# Editing a minibinder against wall-associated receptor kinase-like 2

The target was wall-associated receptor kinase-like 2 from Caryophyllales, possibly just one domain of it: MGQNQVKNKNKNKNKNKNRPMFESKEEYFIKNGGILLEKQIALSQGQHKGAGQLKIFSSREIEQVTENYNPGLIVGSSMRTTIYKATLEGRIVAIKCPLQLEPEPDIELIDLFLTEASTSLVMNHYNMVKLYGCCLETFIPILVYEFLSSGGLFQCLHDNVASSKCIKWEDRLRVATDIAYALSYMHNALLKPLVHRDVRSLSVLLDDSLRGKLANFGYSVSITPGETPQRFPVEGTPGYIDPEYVETQEVTDKCDVYSFGVFMLELLTRRQPLEMARDGPDLVDVFVSAVEKNCMMEIIDSEVLGEASRDEIQRVAQLALLCVAKKGAERPTMIDVVGELWNIQGRDKK

The starting design was a minibinder of 85 residues: DIAEKIYYALIEIIDILISILEYKQRKDKDKRSRKSYRNERLILKLKYFKKTLKREYKKYKGSKKLLIYIQIAVSRFLDDTYFYY

Structure prediction before any mutation:
Amino acid sequence: MGQNQVKNKNKNKNKNKNRPMFESKEEYFIKNGGILLEKQIALSQGQHKGAGQLKIFSSREIEQVTENYNPGLIVGSSMRTTIYKATLEGRIVAIKCPLQLEPEPDIELIDLFLTEASTSLVMNHYNMVKLYGCCLETFIPILVYEFLSSGGLFQCLHDNVASSKCIKWEDRLRVATDIAYALSYMHNALLKPLVHRDVRSLSVLLDDSLRGKLANFGYSVSITPGETPQRFPVEGTPGYIDPEYVETQEVTDKCDVYSFGVFMLELLTRRQPLEMARDGPDLVDVFVSAVEKNCMMEIIDSEVLGEASRDEIQRVAQLALLCVAKKGAERPTMIDVVGELWNIQGRDKK
Amino acid sequence: DIAEKIYYALIEIIDILISILEYKQRKDKDKRSRKSYRNERLILKLKYFKKTLKREYKKYKGSKKLLIYIQIAVSRFLDDTYFYY
Repeated sequence: MGQNQVKNKNKNKNKNKNRPMFESKEEYFIKNGGILLEKQIALSQGQHKGAGQLKIFSSREIEQVTENYNPGLIVGSSMRTTIYKATLEGRIVAIKCPLQLEPEPDIELIDLFLTEASTSLVMNHYNMVKLYGCCLETFIPILVYEFLSSGGLFQCLHDNVASSKCIKWEDRLRVATDIAYALSYMHNALLKPLVHRDVRSLSVLLDDSLRGKLANFGYSVSITPGETPQRFPVEGTPGYIDPEYVETQEVTDKCDVYSFGVFMLELLTRRQPLEMARDGPDLVDVFVSAVEKNCMMEIIDSEVLGEASRDEIQRVAQLALLCVAKKGAERPTMIDVVGELWNIQGRDKK
Repeated sequence: DIAEKIYYALIEIIDILISILEYKQRKDKDKRSRKSYRNERLILKLKYFKKTLKREYKKYKGSKKLLIYIQIAVSRFLDDTYFYY
């Protein structure tokens, strides 16, 4: 749907004079679409069933619903991206755009966005943030996601002045279970296992019922089971990263199990994995030391202590400690983790 | 050794950037403008980035892993998304 640009003589003149070294909308569409197709083929070897479900938006549609990228619609950002809340085709969406619309090349950001899009397109799970569509005719593609009204889990846990609600232990445990389901799905239910590589509270969004939705798929990689482990440059977040992965650069599903373990410790303690207010050991080390000294309850969040039984806290802590074992082979699978979380919530109690 | 040189260069650049942004904030008479808000957020992100780098340096100084952790910290600084609602 870029025909409007092809027939405009004045745009062609302005494009040549005002666009040194940069391509037209049609060229961006072809380039971005080609990269996306290549990534889709690599993920599913052409078996992607959602190809007809991807909605392609024009840059004009994006400009309209964002009111020409109105800063008043911004609901989130990073150093390289801006997220707008908008209404599109009768639904509330989150529109992820590059922070700067300048024509400077950023091949790394293009690759990150299209990895996120391709990964999102092969997945269909209730506990994942849904990609509705994208715009491919911009220099850096634009991604259109469902909007999640309760925001990010990280802010709920750690922002003392946030407008977000204080999340109760019952909800934390449900969110942990939601994310465990999503990770089990990524590892087991697809043609090739996908490893997320960035599991943390900042990668978890919350819907209006406080259900967890996993996000941030731009660092995800597909692995081939039964072959020599593939090596990838280390990606992740300090305090959550599997130390075995750092040492070997080999990616396995156990990378995500370790990070999920740290995430469970974060939920229990309401402490960030790296203490930023003072120099000190990371959360895993703090937690292990507290267990060794028989003072684990002293580091549990007071709201968890007021809600959860001692047995429930101990079982979640034990599960988290299994997940952060130094060797991935000693860690449970995410299937095992889901099962234990169900048991803790009384599903196996008679 | 190379990781150490990169670390010190990053810290120096971050400190310069923070100083420039803080100077701009003191001169900005409209503290509620969107430009002023974005500058405040950037100062906070740079301070978190600096703290992260210092922590990784202290933990991994002399290790071949230091460069890996510097690269990760840069990636997080660039791509961590914070929501405002």

The binder's C-terminal tail lay along target residues Ile74 to Ser77 and reached Ile83, Phe154 and Leu205. Its third helix ran from target Val246 and Pro238 toward Tyr219, Met79 and Arg80, while its second helix faced the target loop spanning Leu274 to Asp282.

None of these binders was made or assayed; structures and outcomes alike were computed.

## Candidate 1: Arg34Ile, Leu78Val and Phe83Trp

For the Arg34Ile, Leu78Val and Phe83Trp variant, predicted binding deteriorated sharply. In the starting binder, Arg34 had only grazed the target, Leu78 had rested against target Arg80, and Phe83 had fitted against target Ile83 and Leu205. The variant could not be placed reliably on the target, and no single edit could be blamed. The starting design was retained.

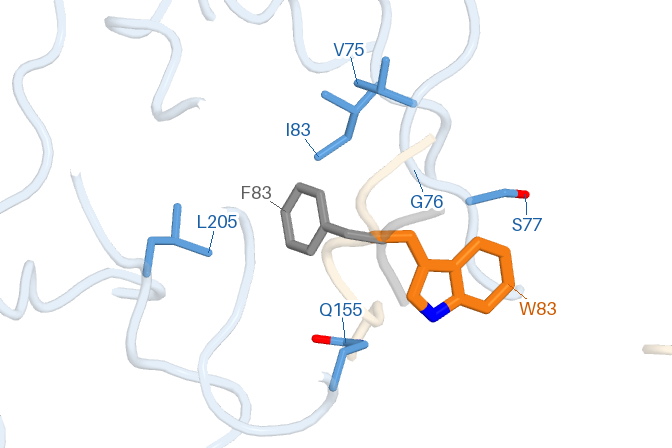
Binder edit Phe83Trp is shown near target Ile83 and Leu205, with the old side chain gray, the new one orange and target residues blue. Dashes in these pictures mark polar contacts in a single prediction; only those that persist from model to model count as bonds in the text.

## Candidate 2: Phe77Ser, Asp80Leu and Tyr82Trp

With Phe77Ser, Asp80Leu and Tyr82Trp, the binder was predicted to bind far less tightly. Binder Phe77 had leaned on target Met79, Asp80 had formed a salt bridge with target Arg200, and Tyr82 had contacted target Phe154. No dependable model of the new complex emerged, and the effects of the three edits could not be separated. The set was dropped.

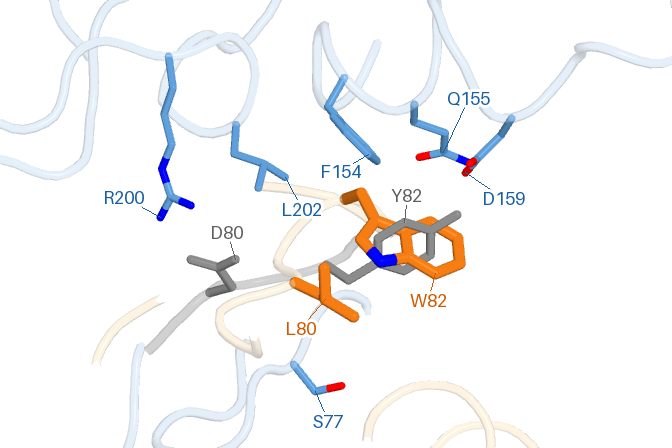
Binder edits Tyr82Trp and Asp80Leu are shown with target Phe154, Arg200 and Leu202.

## Candidate 3: Asp79Thr

Asp79Thr on the binder sent predicted binding far below that of the best design so far. At the end of the third helix, Asp79 had made a salt bridge with target Arg80 and a hydrogen bond with target Tyr219. Threonine can form hydrogen bonds but is neutral, so losing the charge plausibly explained why the variant found no clear position on the target. Aspartate stayed.

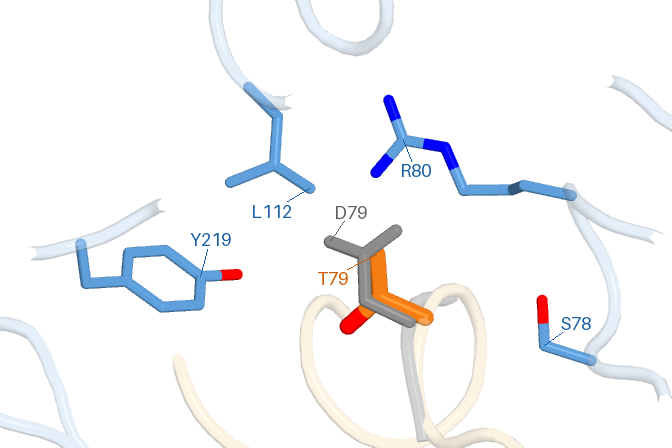
Binder edit Asp79Thr is shown with target Arg80 and Tyr219.

## Candidate 4: Tyr69Arg

Here Tyr69Arg was examined, and modelled binding was greatly diminished. Tyr69, on the binder's third helix, had laid its ring against target Val246. A flexible, charged arginine was probably a poor partner for that nonpolar surface, although the variant's placement was too uncertain to reveal new contacts. The edit was discarded.

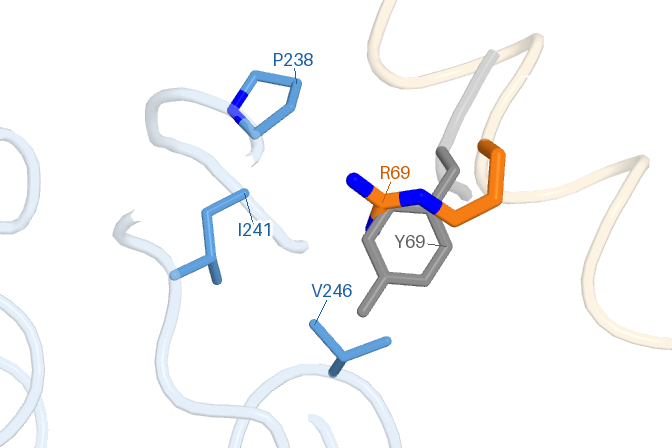
Binder edit Tyr69Arg is shown with target Pro238, Ile241 and Val246.

## Candidate 5: Phe83Ser

The Phe83Ser variant was predicted to lose much of its affinity. Phe83, in the binder's tail, had covered the hydrophobic side chains of target Ile83 and Leu205. Small, polar serine presumably could not replace that cover, and no convincing bound arrangement was found. Phenylalanine was kept.

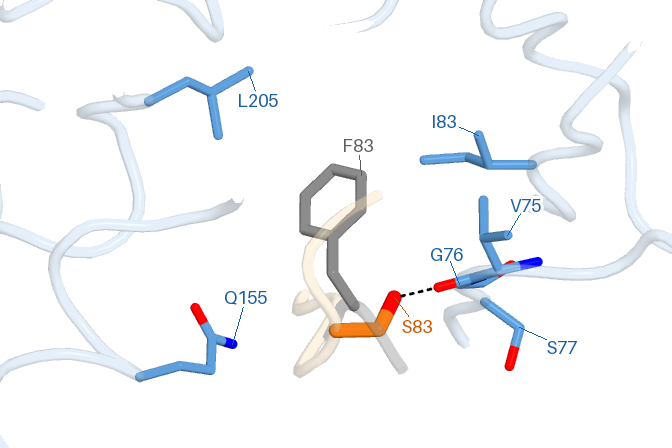
Binder edit Phe83Ser is shown with target Val75, Ile83 and Leu205.

## Candidate 6: Ile72Phe

For the Ile72Phe variant, computed binding deteriorated. Ile72, on the binder's third helix, had nestled among target Val234, Pro238 and Ile241. Phenylalanine kept the latter two and reached target Glu235 and Gly236, but left Val234.

Elsewhere, binder Arg55 lost contact with target Leu274, Lys59 with target Asp282, and Lys65 with target Val246. These scattered losses suggested that the bulky ring had shifted the binder. The edit was not kept.

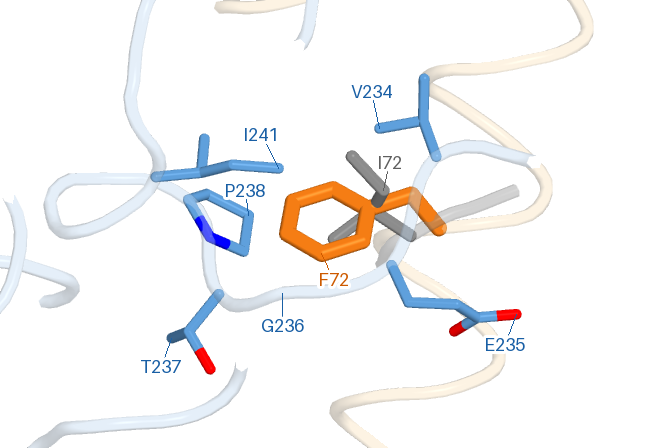
Binder edit Ile72Phe is shown with target Val234, Pro238 and Ile241.

## Candidate 7: Arg76Ile

With Arg76Ile, the binder was expected to bind much less tightly. Arg76, on the third helix, had lain against target Tyr219 and Thr237 and donated hydrogen bonds to Tyr219 and the Gly236 backbone. It also sat near the like charge of target Arg200, but any relief from removing that repulsion was apparently outweighed by isoleucine's short reach and inability to make those bonds. The variant gave no trustworthy complex, and arginine remained.

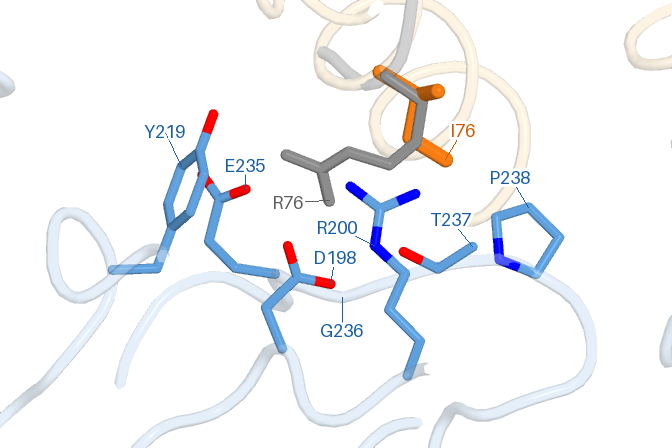
Binder edit Arg76Ile, laid onto the earlier design's pose, is shown with target Arg200, Tyr219, Gly236 and Thr237.

## Candidate 8: Arg55Glu

Arg55Glu on the binder brought predicted binding down relative to the best design so far. From the second helix, Arg55 had contacted target Leu274 and hydrogen-bonded to the backbone of target Gly280 and Pro281. Glutamate gave up these interactions and sat against target Asp279, where the negative charges probably repelled each other. A new hydrogen bond from binder Arg34 to the backbone of target Pro71 evidently did not compensate, and the edit was dropped.

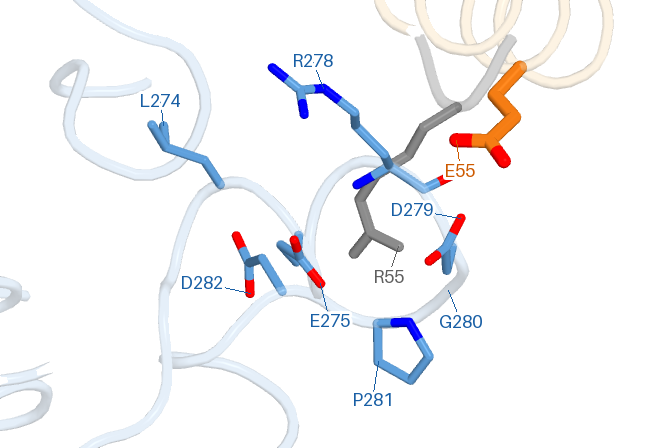
Binder edit Arg55Glu is shown with target Leu274, Asp279, Gly280 and Pro281.

## Candidate 9: Phe77Ile

When Phe77Ile was examined, modelled binding was diminished. Phe77, on the binder's third helix, had pressed against target Met79, whereas isoleucine only brushed it. Aromatic rings pair well with methionine, and the smaller, branched side chain probably offered too little surface. Although binder Arg34 gained a hydrogen bond to the backbone of target Ile74, the starting design remained the best design so far.

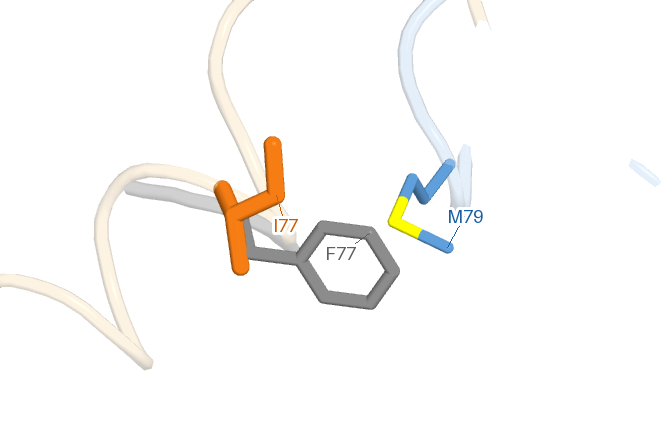
Binder edit Phe77Ile is shown with target Met79.

## Candidate 10: Ile72Leu

The Ile72Leu variant was predicted to gain affinity. Leucine preserved isoleucine's contacts with target Val234, Pro238 and Ile241 and added Glu235 and Gly236. Phenylalanine had made the same additions, but at the cost of other contacts. Leucine matches isoleucine in size and branches farther from the backbone, so the gain seemed to come from shape. Ile72Leu was carried forward.

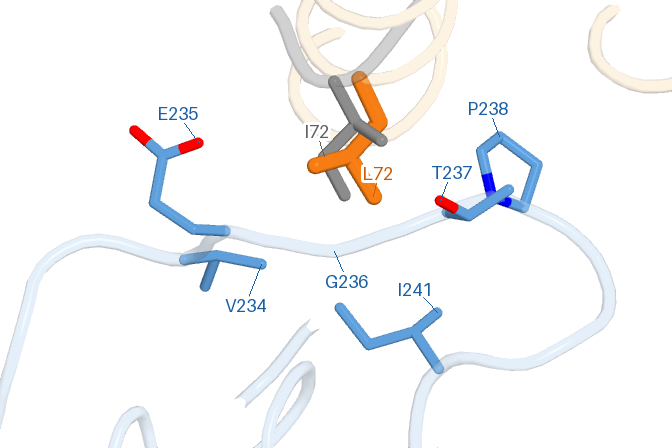
Binder edit Ile72Leu is shown with target Val234, Glu235, Gly236, Pro238 and Ile241.

## Candidate 11: Gln71Arg

For the Gln71Arg variant, predicted binding improved over the Ile72Leu design. Gln71, on the binder's third helix, had made no lasting contact with the target. The longer, positive arginine formed a salt bridge with target Glu235 and a hydrogen bond to the Val234 backbone, which probably accounted for the gain.

Binder Ser75 also gained a hydrogen bond to target Tyr219 and Lys45 a contact with target Met79, while Leu72 slipped away from target Gly236. Gln71Arg joined Ile72Leu in the best design so far.

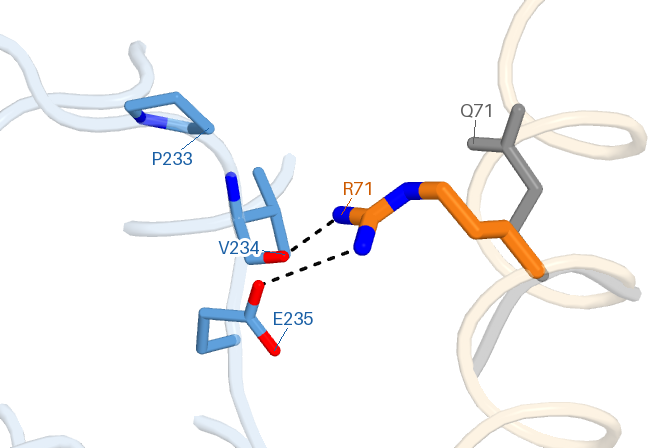
Binder edit Gln71Arg is shown with target Val234 and Glu235.

## Candidate 12: Arg34Glu, Ile68Pro and Leu78Ile

With Arg34Glu, Ile68Pro and Leu78Ile, the binder was predicted to bind less tightly. Binder Glu34 lacked arginine's hydrogen bond to the backbone of target Pro71, and Pro68 lacked isoleucine's contacts with target Val234 and Val246. Binder Ile78 still met target Met79 and Arg80 but lost a backbone hydrogen bond to Ser78. Proline may also have distorted the third helix, though the edits could not be judged individually. None was kept.

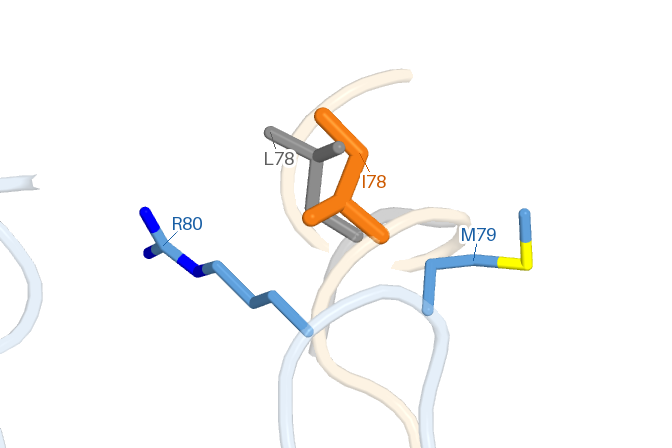
Binder edit Leu78Ile is shown with target Met79 and Arg80.

## Candidate 13: Lys5Arg, Glu56Leu and Tyr82Trp

Lys5Arg, Glu56Leu and Tyr82Trp on the binder raised predicted binding above that of the best design so far. Position 5, in the first helix, had no persistent target contact before or after. In the second helix, Leu56 settled against target Pro238, which glutamate had only skimmed. In the tail, Trp82 kept tyrosine's backbone bond with target Ser77 and contact with Phe154, while exchanging target Leu202 for Gln155 and Asp159.

Binder Lys47 and Tyr48 also reached target Met276 and Gln272, respectively, while binder Lys45, Lys51 and Thr81 gave up contacts. Added nonpolar surface plausibly helped, but no edit could be credited alone, and Tyr82Trp had also been part of the much poorer candidate 2. All three edits were carried forward.

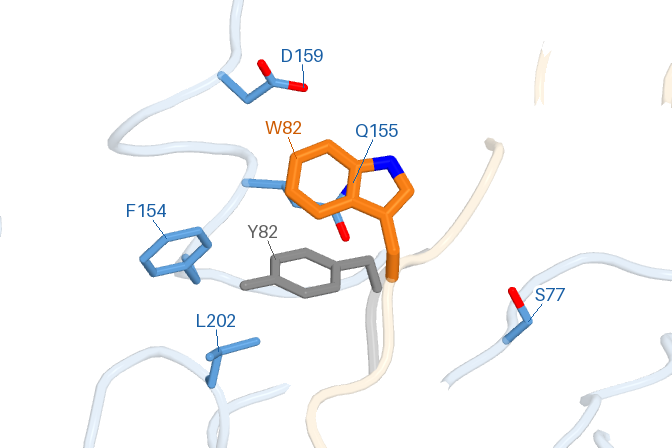
Binder edit Tyr82Trp is shown with target Phe154, Gln155 and Asp159.

## Candidate 14: Lys58Arg

Here Lys58Arg was examined, and computed binding was essentially unaffected. In the best design so far, Lys58 on the second helix had no stable target partner, and arginine only grazed target Asp279. An edit that preserved charge at the rim of the interface apparently mattered little, although binder Lys47, Tyr48 and Arg55 lost some contact. It was not adopted.

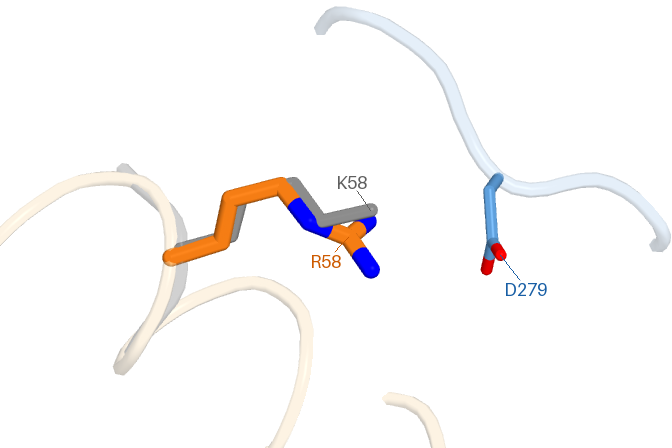
Binder edit Lys58Arg is shown with target Asp279.

## Candidate 15: Lys51Asp, Thr81Ile and Phe83Trp

The Lys51Asp, Thr81Ile and Phe83Trp variant was predicted to keep roughly the affinity of the best design so far. Binder Asp51 still touched target Met276 but lost lysine's salt bridge with Asp279. Binder Ile81 rested against target Ser77, Ser78 and Ile83, which threonine had scarcely reached. Binder Trp83 kept phenylalanine's contacts and spread onto target Val75 and Gln155.

Meanwhile, binder Trp82 lost target Phe154, and Lys47 lost target Met276. Gains and losses may have cancelled, and the edits were not adopted.

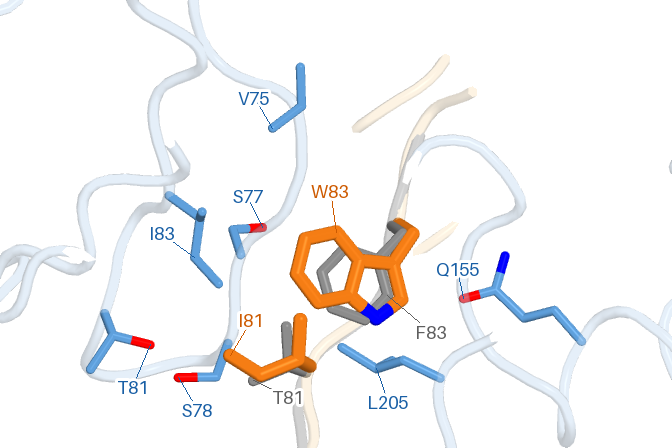
Binder edits Phe83Trp and Thr81Ile are shown with target Val75, Ser77, Ile83 and Leu205.

## The final design: Lys5Arg, Glu56Leu, Gln71Arg, Ile72Leu and Tyr82Trp

Candidate 13 was the best overall, with a confidently modelled interface and far better predicted binding than the starting design.

Its sequence was: DIAERIYYALIEIIDILISILEYKQRKDKDKRSRKSYRNERLILKLKYFKKTLKRLYKKYKGSKKLLIYIRLAVSRFLDDTWFYY

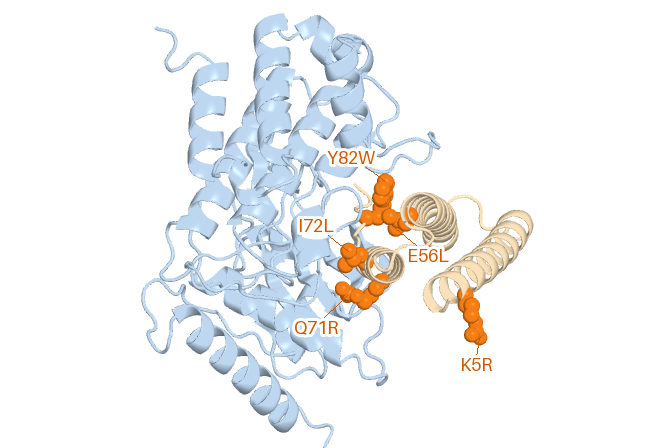
The final complex is shown with the target pale blue, the binder pale orange and the side chains that differ from the start as orange spheres.

## What this target wants from a binder

Along the binder's third helix, the predictions favored well-fitted nonpolar side chains facing the target surface formed by Val234, Pro238 and Val246. Leucine outperformed isoleucine and phenylalanine at position 72, and tyrosine outperformed arginine at 69. They also favored charged residues with specific partners: Arg71 for target Glu235, Arg76 for target Tyr219 and the Gly236 backbone, Asp79 for target Arg80, and, on the second helix, Arg55 for the acidic target loop around Asp279.

Aromatic rings were preferred at binder position 77, against target Met79, and at 83, against target Ile83 and Leu205. Binder Leu56 and Trp82 were supported only as part of a group of edits.

The predictions argued against removing the charge at binder position 76 or 79, reversing it at 55, or introducing a positive one at 69. They likewise disfavored a bulky ring at 72 and smaller, nonaromatic side chains at 77 and 83.